The binder covered a surface of a Paenibacillus GNAT family N-acetyltransferase made up of neighbouring strands, a short acidic helical turn, the start of another helix and nearby loops. It was a 93-residue helical minibinder that met this surface with its first and fourth helices. All structures and outcomes described here were computed, and none was measured in an experiment.

Target sequence: MQIQNENGRFFVANDGKDLAEITYSLDKEAGELVIDHTRVSEELRGQGTGQELVRAVVDKARNENLKIVPVCSYAAHQFEKHPEYKDVLSGNTGGRA

Starting binder sequence: GPLTEAEAERRRAVAYIVSRARRLRRRVGLPESPRFERALRRFRDALLRVPPRDEEGFLRAADDFRRDAGGLISPEALERIVDLALRILRRIQ

Predicted structure:
Amino acid sequence: MQIQNENGRFFVANDGKDLAEITYSLDKEAGELVIDHTRVSEELRGQGTGQELVRAVVDKARNENLKIVPVCSYAAHQFEKHPEYKDVLSGNTGGRA
Amino acid sequence: GPLTEAEAERRRAVAYIVSRARRLRRRVGLPESPRFERALRRFRDALLRVPPRDEEGFLRAADDFRRDAGGLISPEALERIVDLALRILRRIQ
Repeated sequence: MQIQNENGRFFVANDGKDLAEITYSLDKEAGELVIDHTRVSEELRGQGTGQELVRAVVDKARNENLKIVPVCSYAAHQFEKHPEYKDVLSGNTGGRA
Repeated sequence: GPLTEAEAERRRAVAYIVSRARRLRRRVGLPESPRFERALRRFRDALLRVPPRDEEGFLRAADDFRRDAGGLISPEALERIVDLALRILRRIQ
């Protein structure tokens, strides 16, 4: 199944049914993509789809010279697990108290 | 006890909102202001206390911030901060 992009999200669909998505909003003045939601249906669990969706946002940020603010927990954990994503991690995240 | 995932998400969102508000004020050339920092701390704390999906609570926090930060930043910049806060917090809940 192929990842598609539209309207502030990347998603996977099959037979017209959305099976997974990651949503973000562009803060254009700050040059930041804020990831606010990630969902993977039970049908796709265990197939790495969530990791592919985060990677798609990372690729977009690299191509457009943007930084990512991973607000949703799934994305935040992916950035902790993947030090190679550090080049697009915003220094303005909420990780500090 | 440890934070739930929802609580952690809200904390990250609120920290971003506060950081963005500081950067927005700095970009419009205003000098450092301990009074503005106090207003931001109050806003942060209020946003963390509002229950999920309590729209009235978020709007009251925004009104309090407008009062606290009035005269310390332009009305236009103030509304941009409030709009950012509401947009992000609605999306995570």

In the starting model, binder E5, E9 and R12 gathered around target V71, C72 and S73. Further along helix 1, Y16 lay on target V34 and V69, while R20 and R23 paired with the acidic target residues D27, E29 and E32. From helix 4, R80 formed a salt bridge with target E29, and R91 formed one with target D36. Each mutant carried one or more swaps in the binder and was compared with the parent, the best design up to that point.

Relative to the parent, R12H was predicted to bind worse. In helix 1, the arginine had hydrogen-bonded to target S73 and the V71 backbone while resting against V71 and A76. Histidine still touched V71 but bonded to the target T93 backbone instead, and binder E5 and Y16 each lost a hydrogen bond. The shorter ring probably could not span the arginine's partners. The parent was kept.

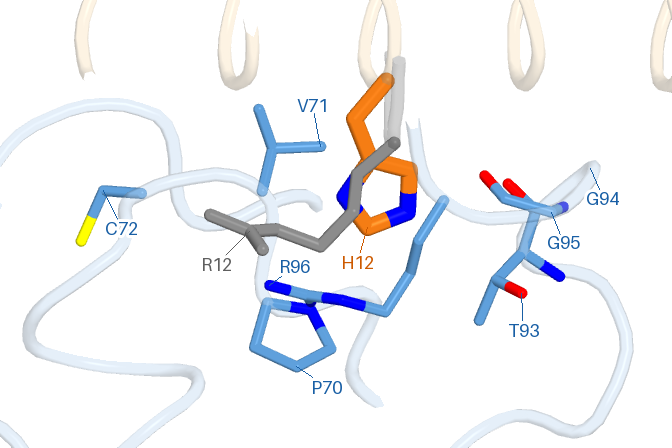
R12H near target V71, C72 and T93, with the old side chain in gray, the new one in orange and target residues in blue. The close-ups each come from a single predicted structure, whose polar contacts are dashed; a bond that most other predictions lack is treated as absent in the text.

R20E was a likely setback in predicted binding. This helix 1 arginine had formed salt bridges with target D27 and E29 and leaned on A30. Glutamate found a hydrogen bond to target N92, but placed a negative charge close to D27 and E32. Trading attraction for repulsion probably explained the result, and R20 stayed.

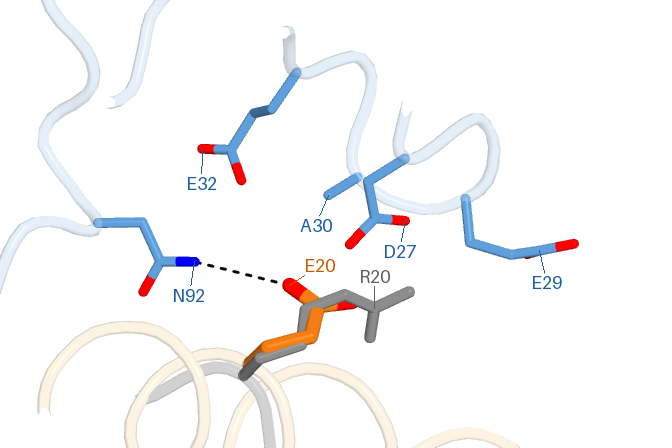
R20E among target D27, E29, A30, E32 and N92.

With E9D, modelled binding to the target got better. Aspartate kept the glutamate's hydrogen bonds to the side chain and backbone of target S73, and still lay against C72, though no longer against S73. Binder E5 lost its backbone bond to S73, and R80 its salt bridge. No added contact explained the gain, but a side chain shorter by one methylene may have made the same bonds with less loss of freedom. This mutant became the parent.

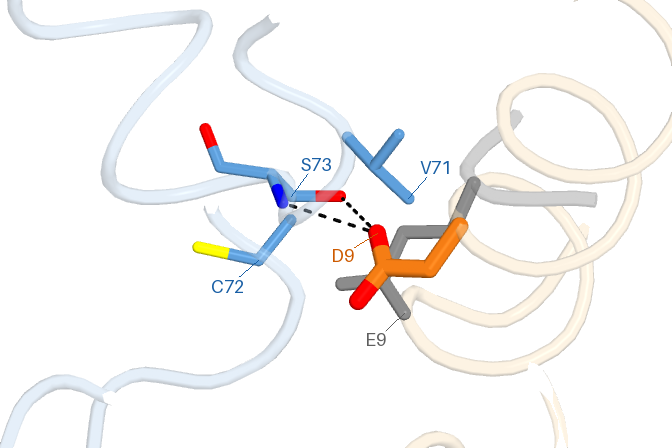
E9D beside target V71, C72 and S73.

Mutant D9Q showed diminished binding in the prediction. The longer, neutral glutamine touched target V71 and C72 and kept the bond to the S73 backbone, but lost the one to its side chain. Binder E5 and R80 recovered their earlier bonds, whereas I88 left target V34, R91 released the Y24 backbone and R12 shifted its packing from V71 to A76. A short carboxylate appeared to suit this site better, and D9 was retained.

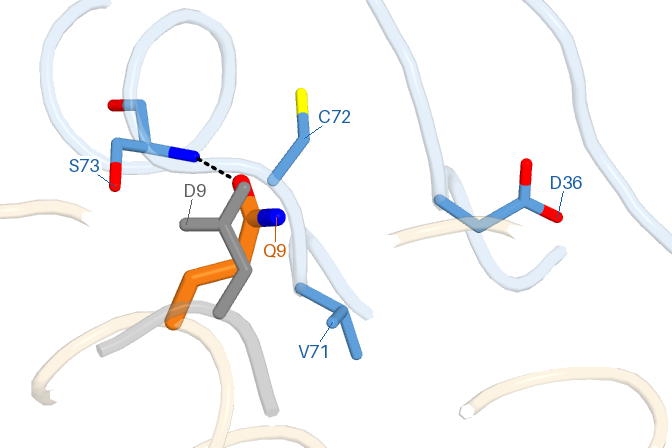
D9Q with target D36, V71, C72 and S73.

With R80N present, the binder's hold on the target was expected to stay about the same. In this parent, the helix 4 arginine only grazed target E29, and asparagine made no lasting contact. There was apparently little to lose, and the swap was not adopted.

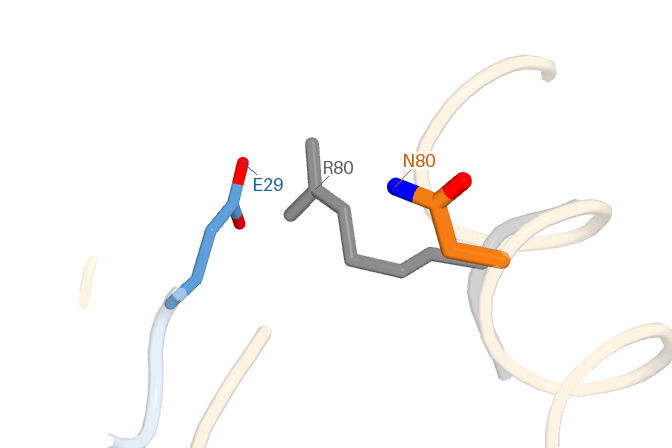
R80N near target E29.

Compared with the parent, A8R+F58Q+R91N was predicted to bind better. Position 8 in helix 1 only brushed target S73 with either side chain, and position 58 in helix 3 stayed out of contact. In helix 4, N91 remained against target T23 and D36, replacing the arginine's salt bridge to D36 with a hydrogen bond and giving up its bond to the Y24 backbone. Binder I92 settled on target D36 and R80 on E29, while Y16 stopped packing on E32. No swap could be credited alone, and all three passed into the new parent.

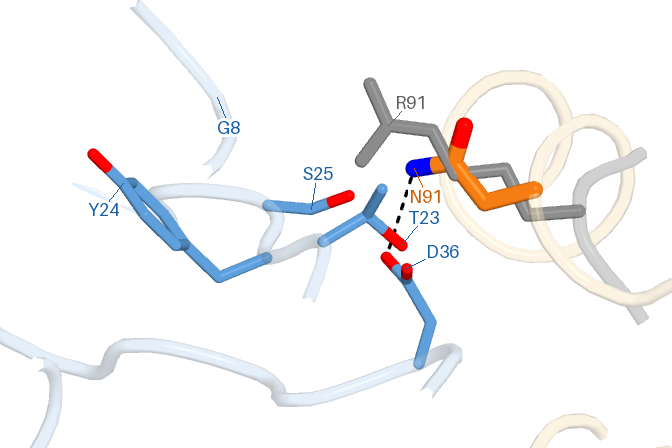
R91N beside target T23, Y24, S25 and D36.

A77S was likely a wash for predicted binding. Neither alanine nor serine at this helix 4 position made a persistent contact with the target, so the added hydroxyl had no evident partner there. The parent was unchanged.

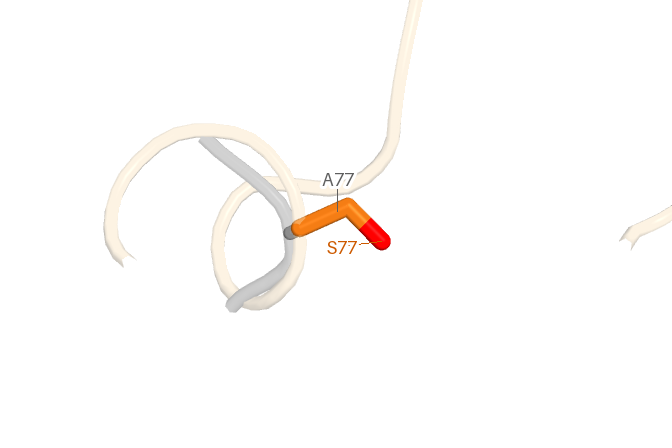
A77S, with no target residue close enough to be drawn.

For R23E+R80Q+R87H, computed binding stayed roughly where it was. Binder position 23 lost its salt bridge to target E32 and its contact with N92, and position 80 lost touch with E29. In helix 4, H87 lay against target S25 and hydrogen-bonded to it, whereas arginine had bonded to the L26 backbone. Binder Y16 also reached target N92, and L24 reached E29. Either these arginines contributed little or the new contacts offset their loss. The swaps were not kept.

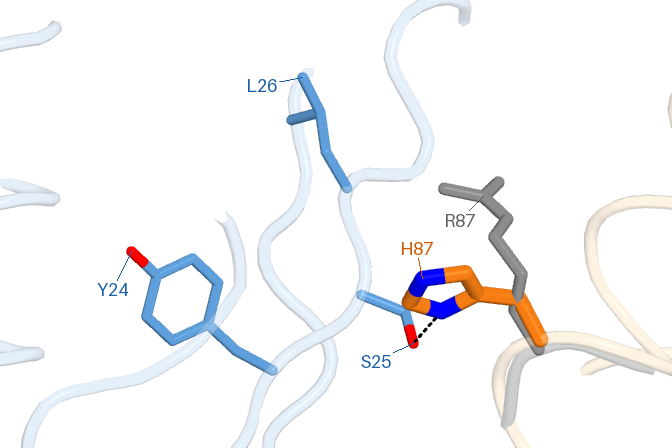
R87H alongside target Y24, S25 and L26.

Mutant R80N, made on the current parent, preserved predicted binding. This time the arginine had rested against target E29, and asparagine again made no lasting contact. That packing therefore seemed dispensable, although the parent retained R80.

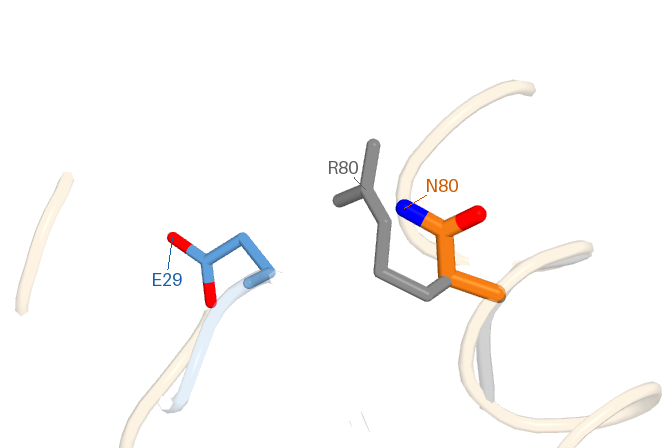
R80N and target E29 in the updated parent.

With D9E in place, the binder's hold was predicted to loosen greatly. Glutamate made both hydrogen bonds to target S73 and lay against C72 and S73. Binder E5 gained a bond to S73, while L84 lost contact with target D27. These small changes did not account for so large a drop. Both glutamate and glutamine had now fared worse than aspartate, however, suggesting that side-chain length mattered here and that charge alone was not enough. D9 stayed.

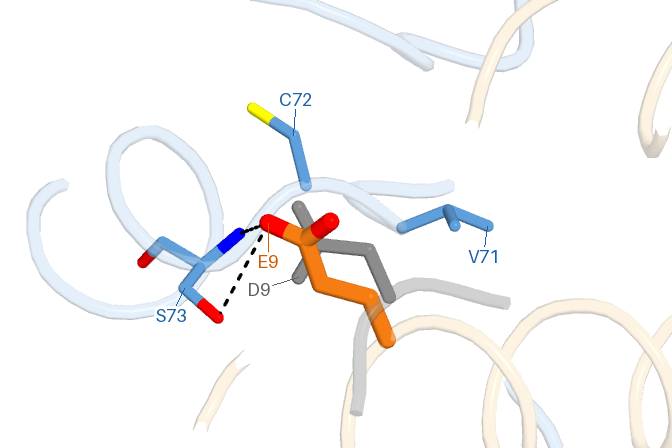
D9E next to target V71, C72 and S73.

Against the parent, E5L+R12A+Y16W was predicted to bind worse. Of these helix 1 residues, L5 hardly reached target S73, and A12 gave up the arginine's hydrogen bonds to S73 and the V71 backbone. The larger W16 covered target V34, V69, V71 and T93 and bonded to the N92 backbone, but lacked the tyrosine's bonds to D27 and E32. The broader aromatic contact apparently did not make up for the polar losses, though the swaps could not be judged separately. None was carried forward.

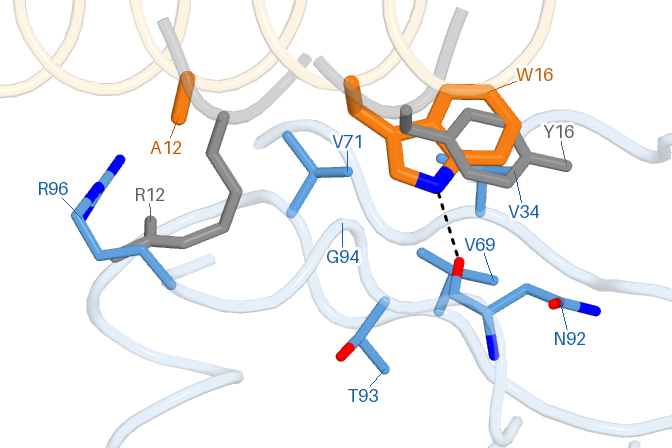
Y16W and R12A near target V34, V69, V71, N92 and T93.

R12L was likely a step back, according to the model. Leucine kept the packing against target V71 but could not hydrogen-bond to its backbone or to S73, and no other contact changed. Together with the histidine and alanine mutants, this suggested that the position needed the long reach and hydrogen-bond donors of arginine. R12 was retained.

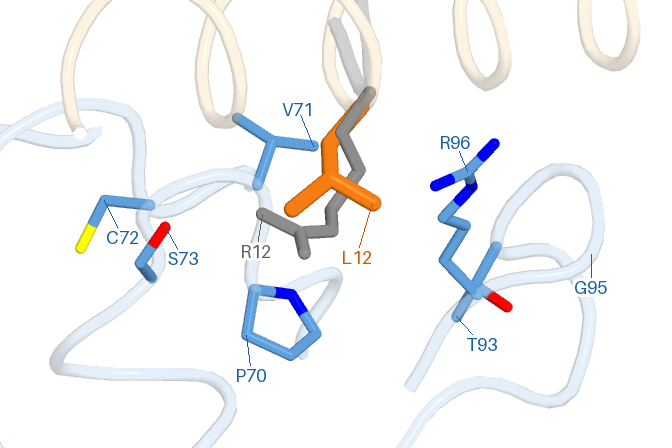
R12L beside target P70, V71, C72 and S73.

In the case of R23N+R87Q+I88T, modelled binding got much worse. Binder N23 hydrogen-bonded to target N92 but lost the salt bridge to E32. Q87 let go of the target L26 backbone, and the smaller, polar T88 no longer covered V34. Binder Y16 also lost its bond to target E32 and L84 left D27, although S19 gained a bond to N92. Since both arginines had been replaced earlier at no net cost, the lost hydrophobic contact at position 88 was a plausible but unproven cause. The parent stood.

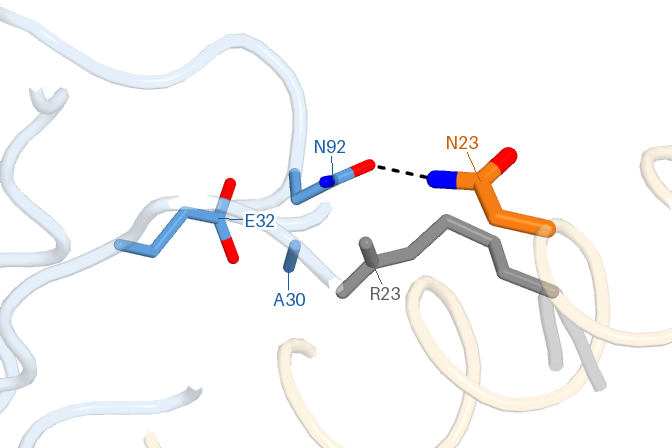
R23N near target A30, E32 and N92.

Mutant E5R+R20Q+R87M showed sharply diminished binding in the model. Binder R5 lay against target S73 as glutamate had, and M87 traded the bond to the L26 backbone for packing on S25. Q20 hydrogen-bonded to target D27 and N92 but could not form the salt bridges to D27 and E29. The result agreed with R20E in suggesting a need for positive charge at position 20, although the other swaps may have contributed. All three were dropped.

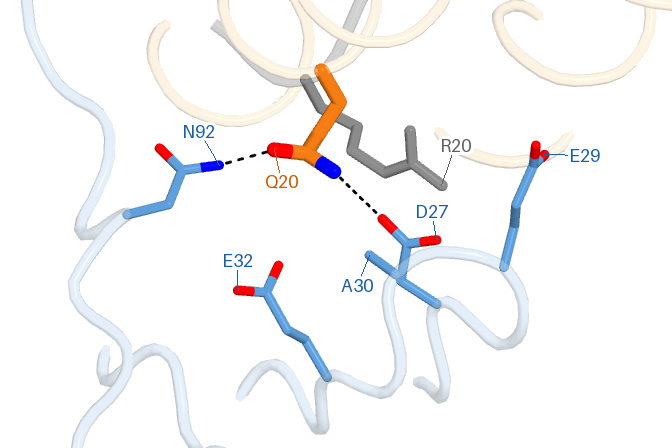
R20Q among target D27, E29, A30, E32 and N92.

Given E5D, the binder's grip was expected to hold about steady. Near the start of helix 1, glutamate had rested on target S73, which the shorter aspartate scarcely reached. This peripheral contact seemed to matter little, and the parent kept E5.

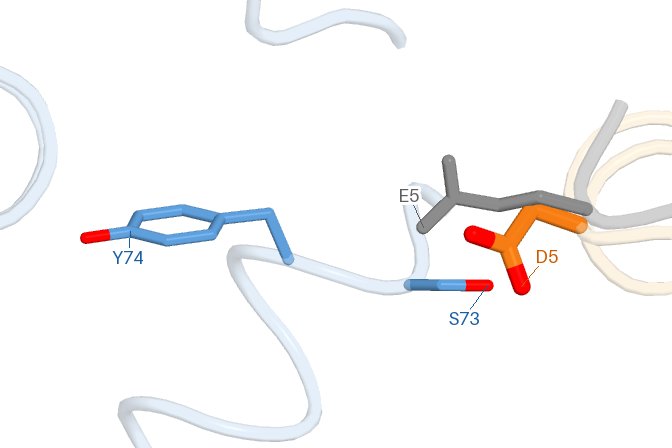
E5D near target S73 and Y74.

Relative to the parent, L24A was predicted to bind better. Neither leucine nor alanine at this helix 1 position touched the target consistently, but binder R80 regained its salt bridge to target E29. Removing bulk may have let nearby side chains or the helices settle differently. The explanation remained tentative, because an earlier improvement had come with the loss of that same bridge. This mutant became the parent.

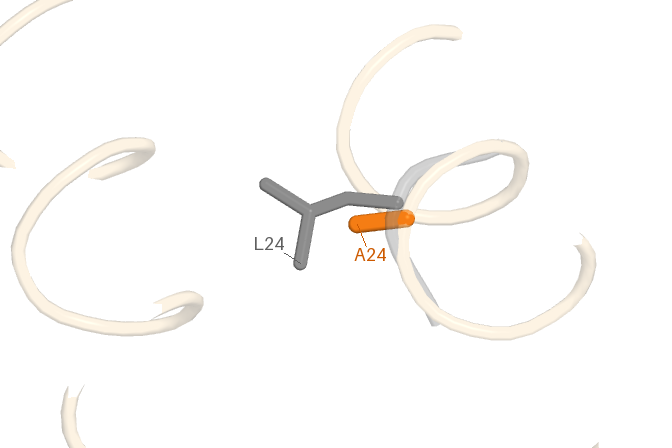
L24A, with no target residue near enough to be shown.

S19T+L84V+N91V was likely a major setback for predicted binding. In helix 1, T19 gained contact with target N92. In helix 4, the shorter V84 nearly lost touch with target D27, and V91 stayed against D36 but lost the hydrogen bond to it and the contact with T23. Binder I92 picked up target V71. Poorer packing and the missing polar partner for D36 may both have mattered, and all three new residues were beta-branched, which helices tend to disfavor. The individual effects were unresolved, and the parent was kept.

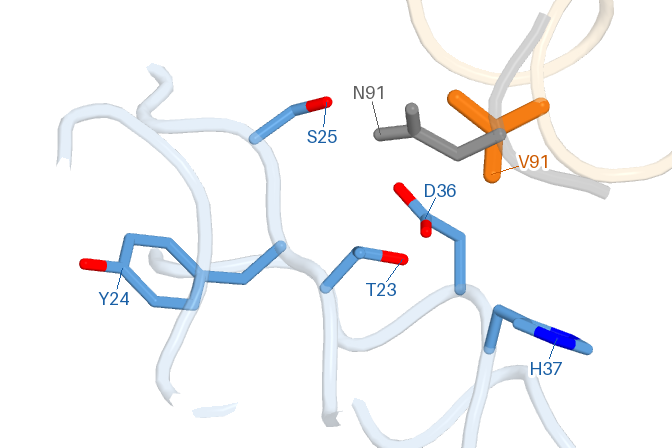
N91V beside target T23, Y24, S25, D36 and H37.

With R90A, predicted binding remained about where it was. Unlike its neighbour N91, this helix 4 position made no stable contact with the target, whether as arginine or alanine. The swap was not retained.

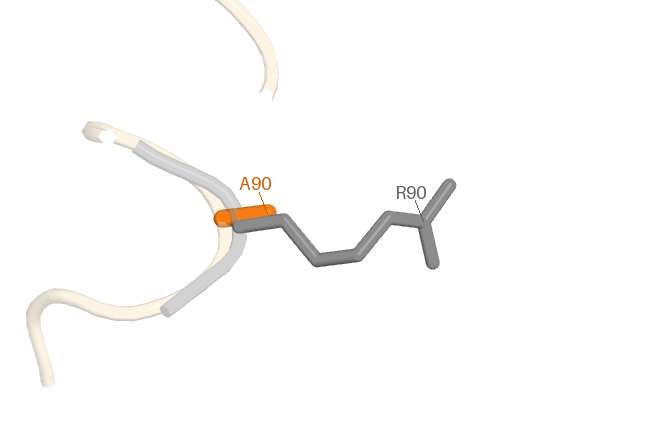
R90A, with no target residue within drawing range.

The best design overall was the parent carrying A8R+E9D+L24A+F58Q+R91N. It was predicted to bind far better than the starting design, and its interface was modelled with confidence.

Final binder sequence: GPLTEAERDRRRAVAYIVSRARRARRRVGLPESPRFERALRRFRDALLRVPPRDEEGQLRAADDFRRDAGGLISPEALERIVDLALRILRNIQ

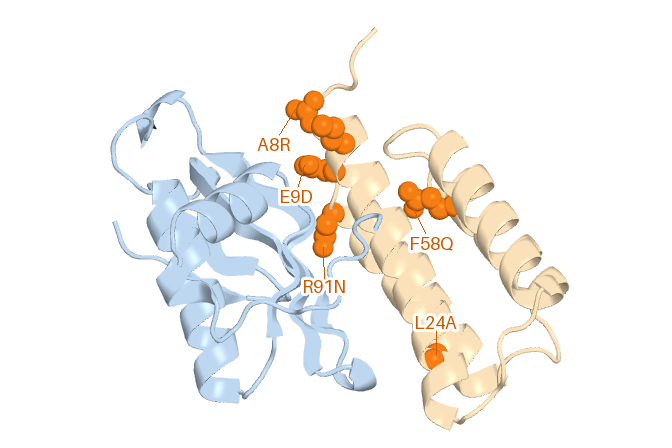
The final complex, with the target in pale blue, the binder in pale orange and the side chains that differ from the start as orange spheres.

Taken together, the predictions favored a binder whose first helix presented a short carboxylate, D9, to target S73, an arginine, R12, to the V71 backbone, and another arginine, R20, to the acidic D27 and E29. Between the arginines, Y16 combined a ring over target V34 and V69 with a hydroxyl for D27 and E32, although it was never varied alone. On helix 4, the evidence came from combined swaps and pointed to substantial hydrophobic side chains, L84 against target D27 and I88 on V34, with a polar N91 bonding to D36. Alanine was favored over leucine at binder position 24, which lay outside direct contact. Binder positions 5, 77, 80 and 90 tolerated the single swaps tried, and 23 and 87 tolerated one combination. The predictions argued against longer side chains at position 9, shorter or nonpolar replacements for R12, and loss or reversal of the charge at position 20. Less certainly, they also argued against small beta-branched residues on the contact face of helix 4.